# Tuning a minibinder against a bacterial HIRAN domain protein

The starting design is a 90-residue minibinder, and the modelling cannot say with confidence how it sits on its target, a HIRAN domain-containing protein from bacteria.

The target sequence, which may be a single domain of that protein: MSGEGAGTSAGLATILSHGGSLGTLGGASLSIPMPFESKIVLYESMRIAGTTHVPGIDDLVASMPEDAMLSFVREPGNLADEWAIRVEHEGRKLGFVPADRNEVLARLMDGGKTVRGELLDREKLGNWWKLHMEVSLVD

The starting binder: MSQRLLEKAIRVAREGAEQILTADYEKIDDLIEAVDYIIDQVEDDEIQEKMYDWAFQATRAAKKGDMSEETRKDFARQLNEIADALEKLR

Backbone model:
């Protein structure tokens, strides 16, 4: 019955689950964990390329939460790289997956798999942003 | 910069120099996007700055409709100079 609240059991919004497993609550064992998100980490950290010439990037990066979800968009028509993958937050461009690491990801995406990023850190260096993300295959 | 990226960058600059002489504005925008794609991946500060300057000026010229034959030839020359510099990194 717990639909939400891992640190809280949703049915009661109570954390309490506890005491030793049989204990305090007349035997309230800890409730089930929430269903696993099916996620395979492909790269624990990857730089986002191409951040220096993105219009409006300062405002975009400032608006992102600490662990912002990043979506990937294939650009097979990119004249420089048929494997190009644009990195976006809420439909706005941040940059690209680095071209020396993009082919496998692009082939996964072209085969119908969902690949996405999660922002790890952001650091402004002069007039451009150094951004890193975790990259995962998600079902 | 990997050899694959370097070859792509050289190709973009050489083909772009030829294409920009007659391209319509849609093609010019595509070329600018391709140059922008590779700017941050170039590992030479001087070349990177030239590519950035090129993309900035081409964007401005295209927005103003200011793509005369003379202007296109100058952009083409700049792209060939960029390609020459990239080839020295091989």

Every structure and outcome here is a computed prediction, untested at the bench. Each mutant is built from and compared with the best design so far, called the parent. All mutations are in the binder.

## 1. R4H

R4H swaps an arginine in helix 1 for histidine. With the parent's placement uncertain, R4 has no known partners. Is predicted binding increased, decreased or unchanged?

Decreased. The mutant cannot be placed reliably either, so no contacts explain the drop. R4 stays.

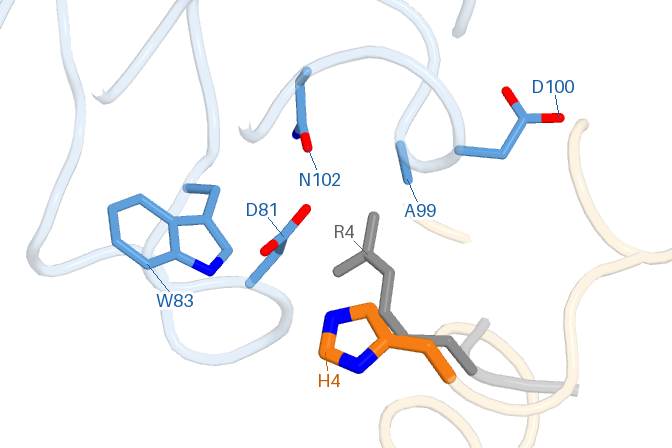
R4H near target D81, A99 and D100, with the old side chain in gray, the new one in orange and target residues in blue. Throughout, dashed lines are the polar contacts of just the one model drawn; the text follows the consensus of the predictions, so the two can differ.

## 2. D30E and Q41N

In helix 2, D30E lengthens an acidic side chain and Q41N shortens an amide. Neither original residue can be assigned contacts. Is predicted binding lower or higher afterward?

Lower. The placement remains unsettled, and the two effects cannot be separated. Both mutations are dropped.

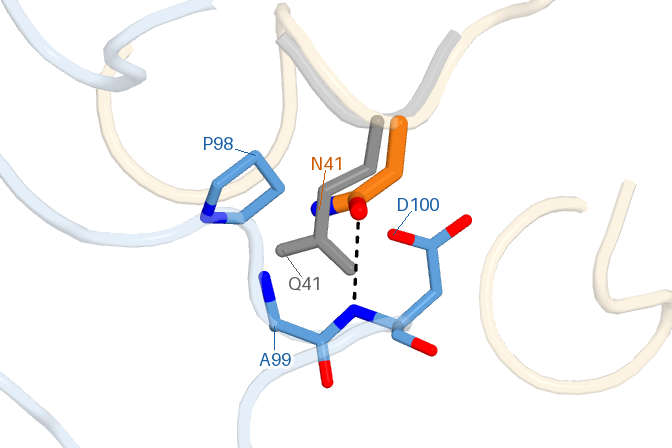
Q41N near target P98, A99 and D100, with the old binder overlaid on the new pose.

## 3. D36W

D36W replaces a helix 2 aspartate, its contacts also unknown, with a bulky tryptophan. True or false: is this mutant predicted to bind less tightly than the parent?

False; it is predicted to bind more tightly. The binder now takes a definite position, with W36 against H53 in a target loop. A broad aromatic ring suits a histidine neighbor and may provide an anchor. This mutant becomes the parent.

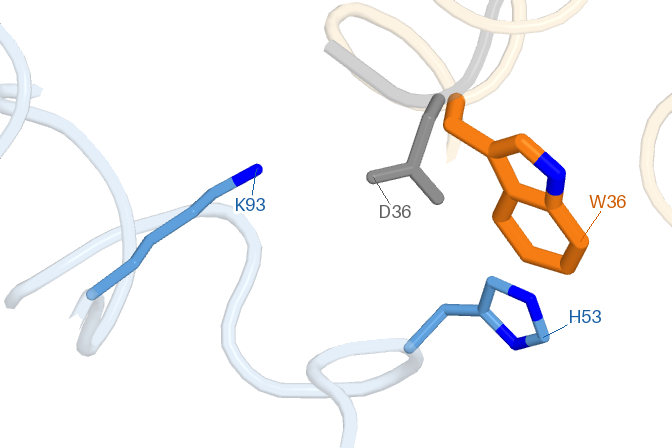
D36W with target H53 and K93.

## 4. K8R

K8, in helix 1, lies against target D81, forms a salt bridge with it and hydrogen-bonds to the backbone of target A99. Does K8R increase predicted binding, decrease it or leave it unchanged?

It decreases it sharply, and the binder's position becomes uncertain again. The charge is preserved, so arginine's larger, flatter tip probably fits poorly where lysine's compact amine sits. K8 stays.

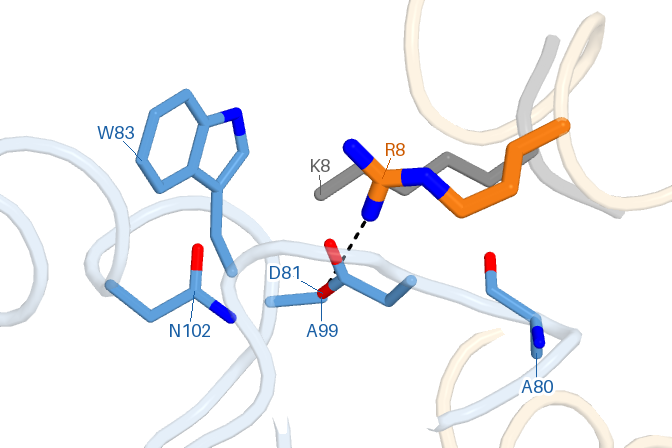
K8R with target D81, A99 and N102.

## 5. D30Q and I38L

In helix 2, D30 rests on target L79, while I38 only grazes target A80. Is modelled affinity lower or higher after D30Q and I38L?

Higher. L38 settles against target A80, while Q30 just brushes target L79. K8's hydrogen bond and Q41's packing, both with target A99, are lost. Leucine's shape may reach the alanine better, or removing a charge beside a leucine may help, but neither mutation is tested alone. Both carry forward.

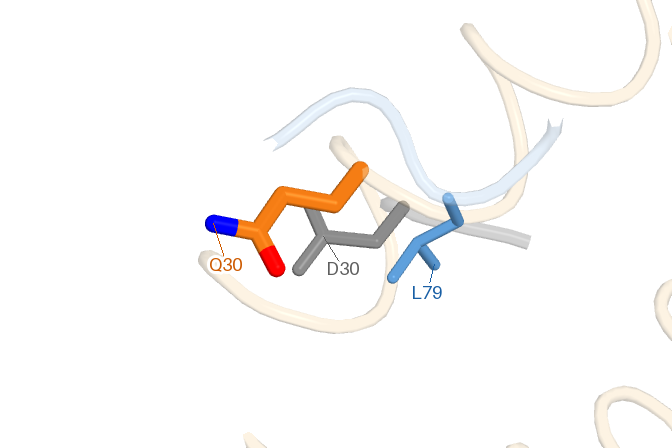
D30Q with target L79.

## 6. D40L

D40, in helix 2, forms a salt bridge with target R47, touches target A49 and hydrogen-bonds to the backbone of target G50. D40L makes it nonpolar. Is it true that predicted binding weakens?

True, and by a lot. The binder no longer has a dependable placement, plausibly because leucine cannot accept a hydrogen bond from the target's loop. D40 stays.

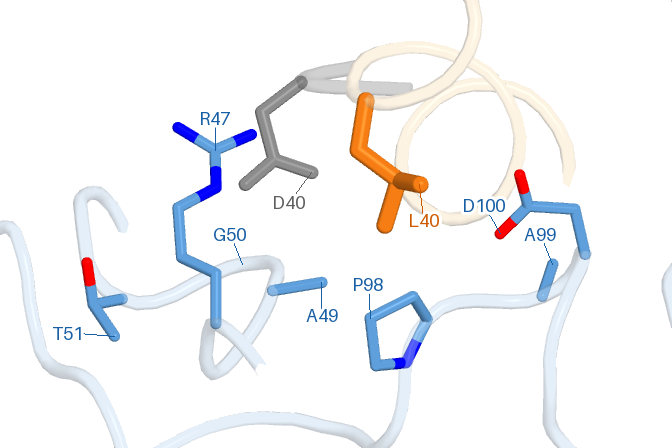
D40L with target R47, A49, G50 and T51.

## 7. I39V

I39V trims one carbon from a helix 2 residue that makes no consistent contact with the target. Is predicted binding increased, decreased or unchanged?

Increased. V39 lightly touches target T52, and the binder's S2 gains a hydrogen bond to target D100. These contacts explain little, though a subtle shift in seating is possible. V39 joins the parent.

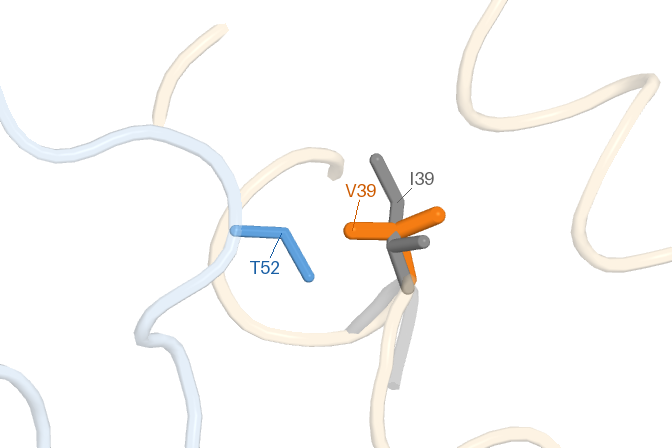
I39V with target T52.

## 8. Q41V

Q41, in helix 2, sits against target A49 and hydrogen-bonds to the backbone of target A99. Is expected binding lower or higher after Q41V?

Much lower. V41 hardly reaches target A99. The binder's R4 and E33 gain salt bridges to target D81 and K93, respectively, but S2 loses its bond and A34 comes off target A80. The position seems to need glutamine's reach and amide, which also fits the earlier mutant containing Q41N. Q41 stays.

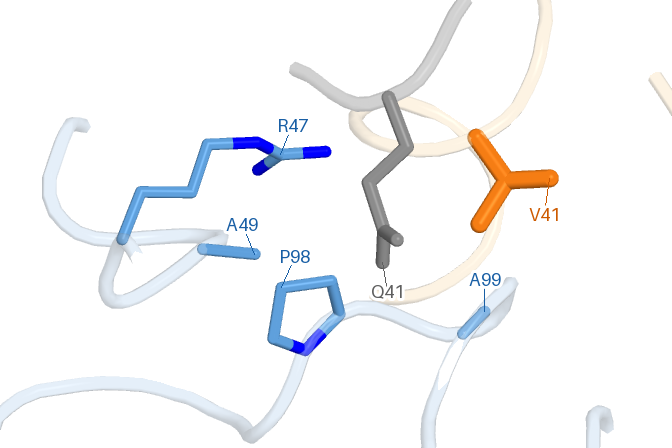
Q41V with target A49, P98 and A99.

## 9. A34L

A34, in helix 2, nestles against target L79 and A80. A34L enlarges it. True or false: does the mutant bind less tightly in the prediction?

True, far less tightly. L34 touches the same pair, and R4 and Q41 gain contacts, but the hydrogen bonds from S2 to target D100 and from the binder's Y37 to target N102 disappear. The extra bulk probably nudges the helix out of position. A34 stays.

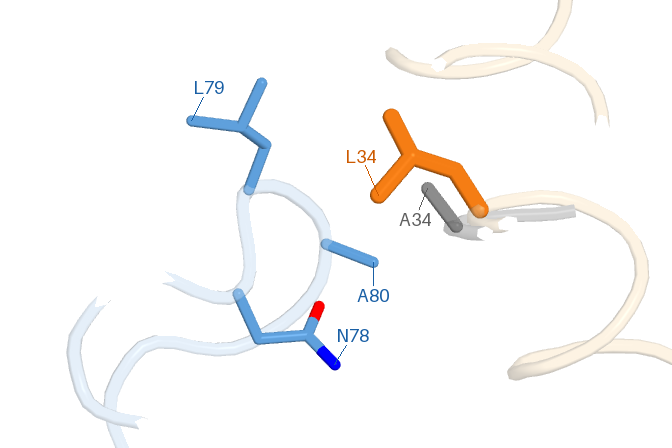
A34L with target N78, L79 and A80.

## 10. D40E

D40E keeps the charge but lengthens the side chain that engages target R47, A49 and G50. Does predicted binding rise, fall or hold steady?

It falls steeply. E40 hydrogen-bonds to the backbone of target G50 and T51 and lies against target G50 and T52. However, the salt bridge is gone, as are the bonds from S2 to target D100 and from R4 to target A99. Together with D40L, this suggests that both length and polarity matter. The parent keeps aspartate.

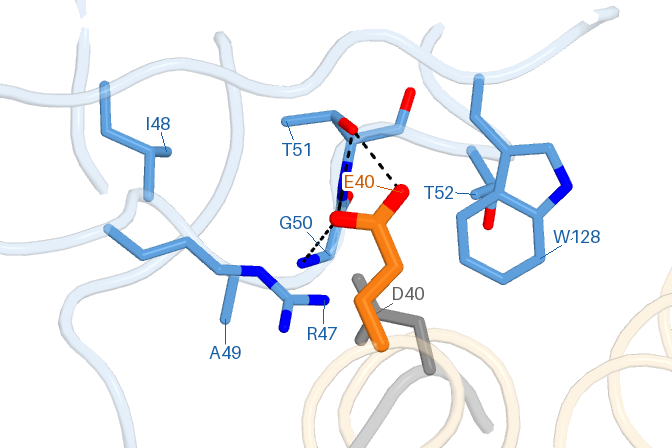
D40E with target R47, G50, T51 and T52.

## 11. R4F and K8T

R4 hydrogen-bonds to the backbone of target A99, and K8 pairs with the charge of target D81. Is modelled affinity lower or higher after R4F and K8T?

Far lower. F4 only skims target D81, T8 rests on target A80, and S2 loses its hydrogen bond. Removing two positive charges near target aspartates is a likely cause, though each mutation's share is unknown. Neither is kept.

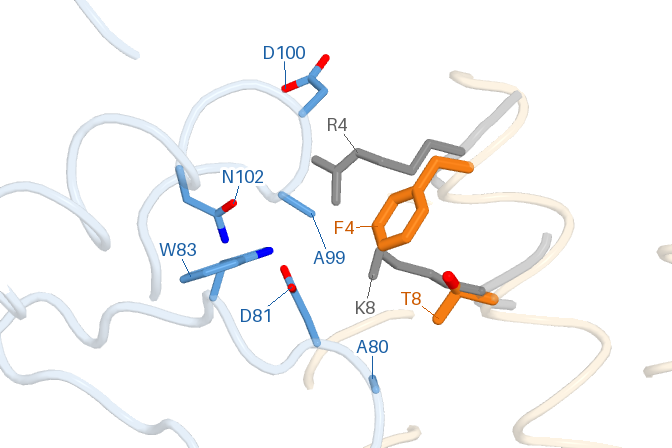
R4F and K8T with target A80, D81, A99 and D100.

## 12. V12F

V12, in helix 1, touches target A80. V12F puts an aromatic ring there. Is it true that the mutant is predicted to bind less tightly?

False; predicted binding is much tighter. F12 covers both L79 and A80 on the target. K8 gains hydrogen bonds to target N102 and the A99 backbone, and D40 gains one to the target's T51 backbone. R4's bond to target A99 and D40's salt bridge are lost. Fuller burial of the hydrophobic loop probably drives the gain, and this mutant becomes the parent.

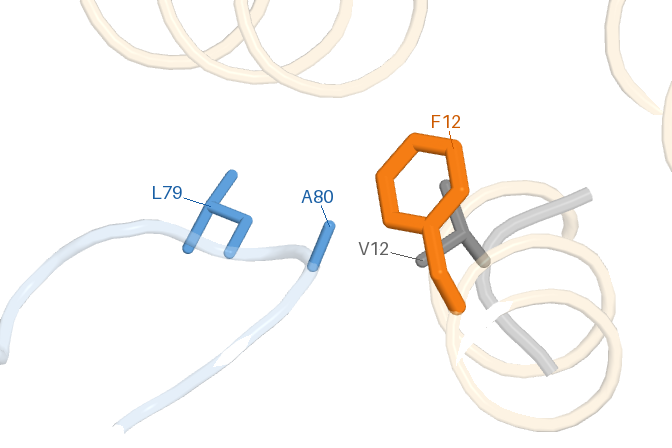
V12F with target L79 and A80.

## 13. F12I and Q30M

In this parent, F12 covers target L79 and A80, and Q30 also leans on that leucine. With F12I and Q30M, is predicted binding increased, decreased or unchanged?

Greatly decreased. Both new residues keep the same partners, but the binder's L31 leaves target L79, K8 loses its bonds to target A99 and N102, and the binder's E43 approaches the like-charged target D100. Salt bridges from K8 to target E82 and from D40 to target R47 apparently do not compensate. Either mutation could be responsible, and both are dropped.

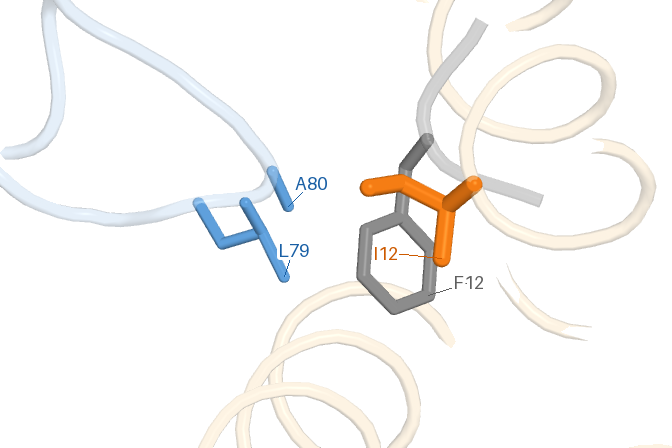
F12I with target L79 and A80.

## 14. W36Y

W36Y puts a smaller aromatic at the position that rests on target H53. Is expected binding lower or higher?

Neither; it is essentially the same. Y36 still meets target H53, and the binder's Y52 gains a hydrogen bond to target T52. Either ring seems adequate, and the parent keeps W36.

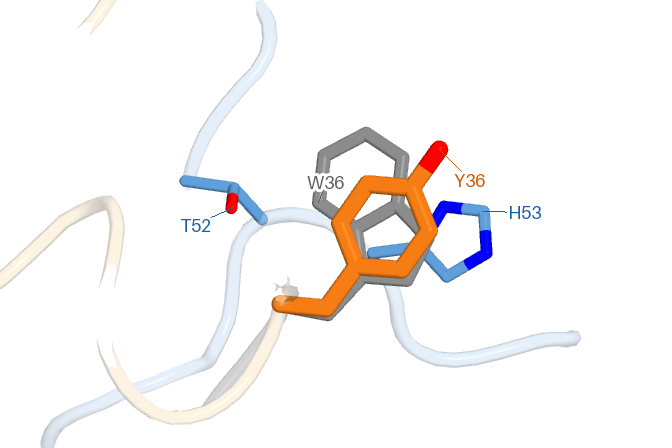
W36Y with target T52 and H53.

## 15. W36D

W36D exchanges the ring on target H53 for the starting aspartate. True or false: is predicted binding weaker than the parent's?

True, much weaker. D36 finds no lasting partner, and K8 loses its bond to target N102. The aromatic contact appears to matter even with the later mutations in place. W36 stays.

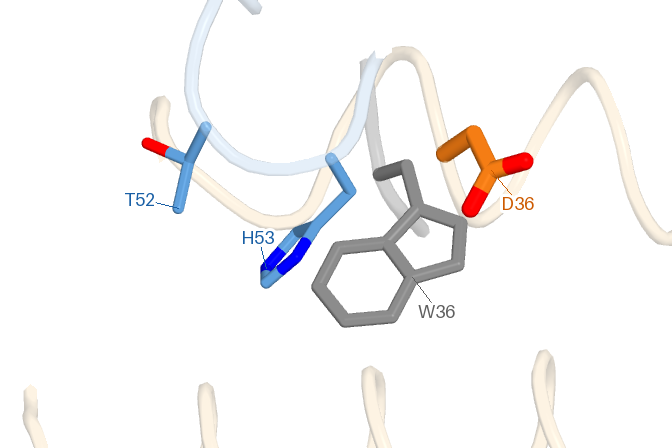
W36D with target T52 and H53.

## 16. Q30V

Q30V replaces the glutamine beside target L79 with a short, branched hydrophobic residue. Does modelled affinity increase, decrease or stay the same?

It decreases greatly. V30 still touches target L79, but Y37 loses contact with target N78. The contacts hardly account for so large a drop, though valine's poorer fit in helices may contribute. Q30 stays.

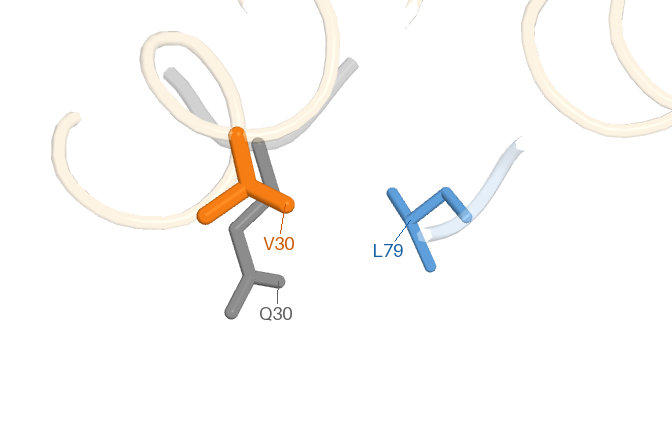
Q30V with target L79.

## 17. Y37V

Y37, in helix 2, sits among target N78, A80, D81, A84, F96 and A99, and hydrogen-bonds to target D81 and N102. Is predicted binding lower or higher after Y37V?

Far lower, and the binder can no longer be placed with confidence. Valine lacks both the ring and the hydroxyl, so the mutation probably removes a central anchor. Y37 stays.

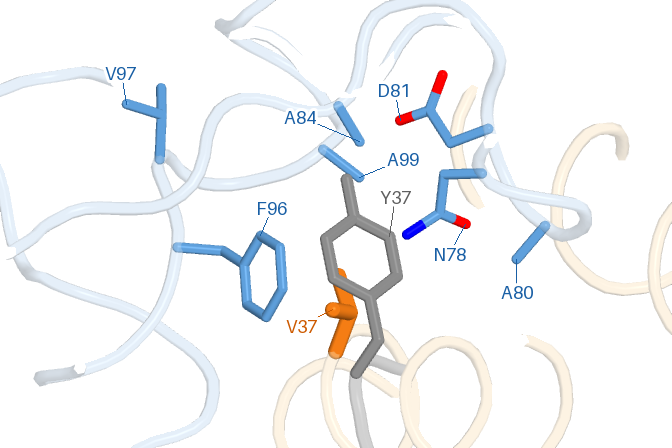
Y37V with target N78, D81, F96 and A99.

## What this target wants from a binder

The best design overall is mutant 12, which carries V12F, D30Q, D36W, I38L and I39V. It is predicted to bind far better than the start, and its interface is modelled with confidence.

Its sequence: MSQRLLEKAIRFAREGAEQILTADYEKIDQLIEAVWYLVDQVEDDEIQEKMYDWAFQATRAAKKGDMSEETRKDFARQLNEIADALEKLR

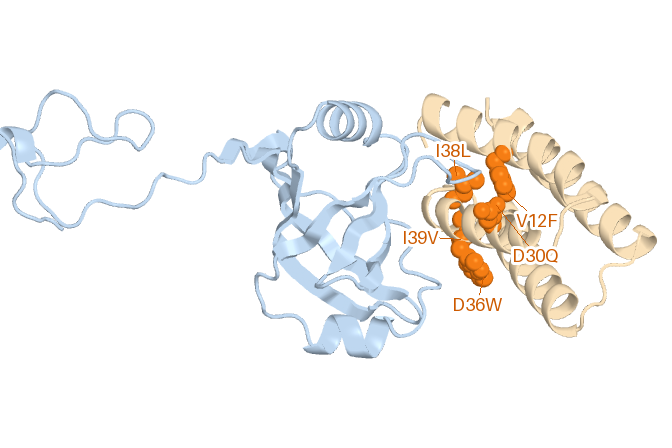
The final complex, with the target in pale blue, the binder in pale orange and side chains that differ from the start as orange spheres.

The predictions favor two helices gripping a site made mostly of loops. At the center, tyrosine at binder position 37 combines broad packing with hydrogen bonds to target D81 and N102. Position 36 wants an aromatic against target H53, with tryptophan and tyrosine about equal.

The target's L79 and A80 are best covered by a large F12 and a small A34, joined by Q30, L31 and L38, while the binder's R11 bonds to the backbone there. The evidence for L38 comes only from its pairing with Q30. Valine is favored over isoleucine at 39, for unclear reasons.

The polar positions appear to need a precise fit: lysine at 8 for target D81, A99 and N102, aspartate at 40 for the target backbone at G50 and T51, and glutamine at 41 for the target backbone at A99.

The predictions argue against leucine at 34 or 40, valine at 30, 37 or 41, and aspartate at 36. They also warn against assuming that the same charge does the same job, since K8R and D40E both sharply reduce predicted binding.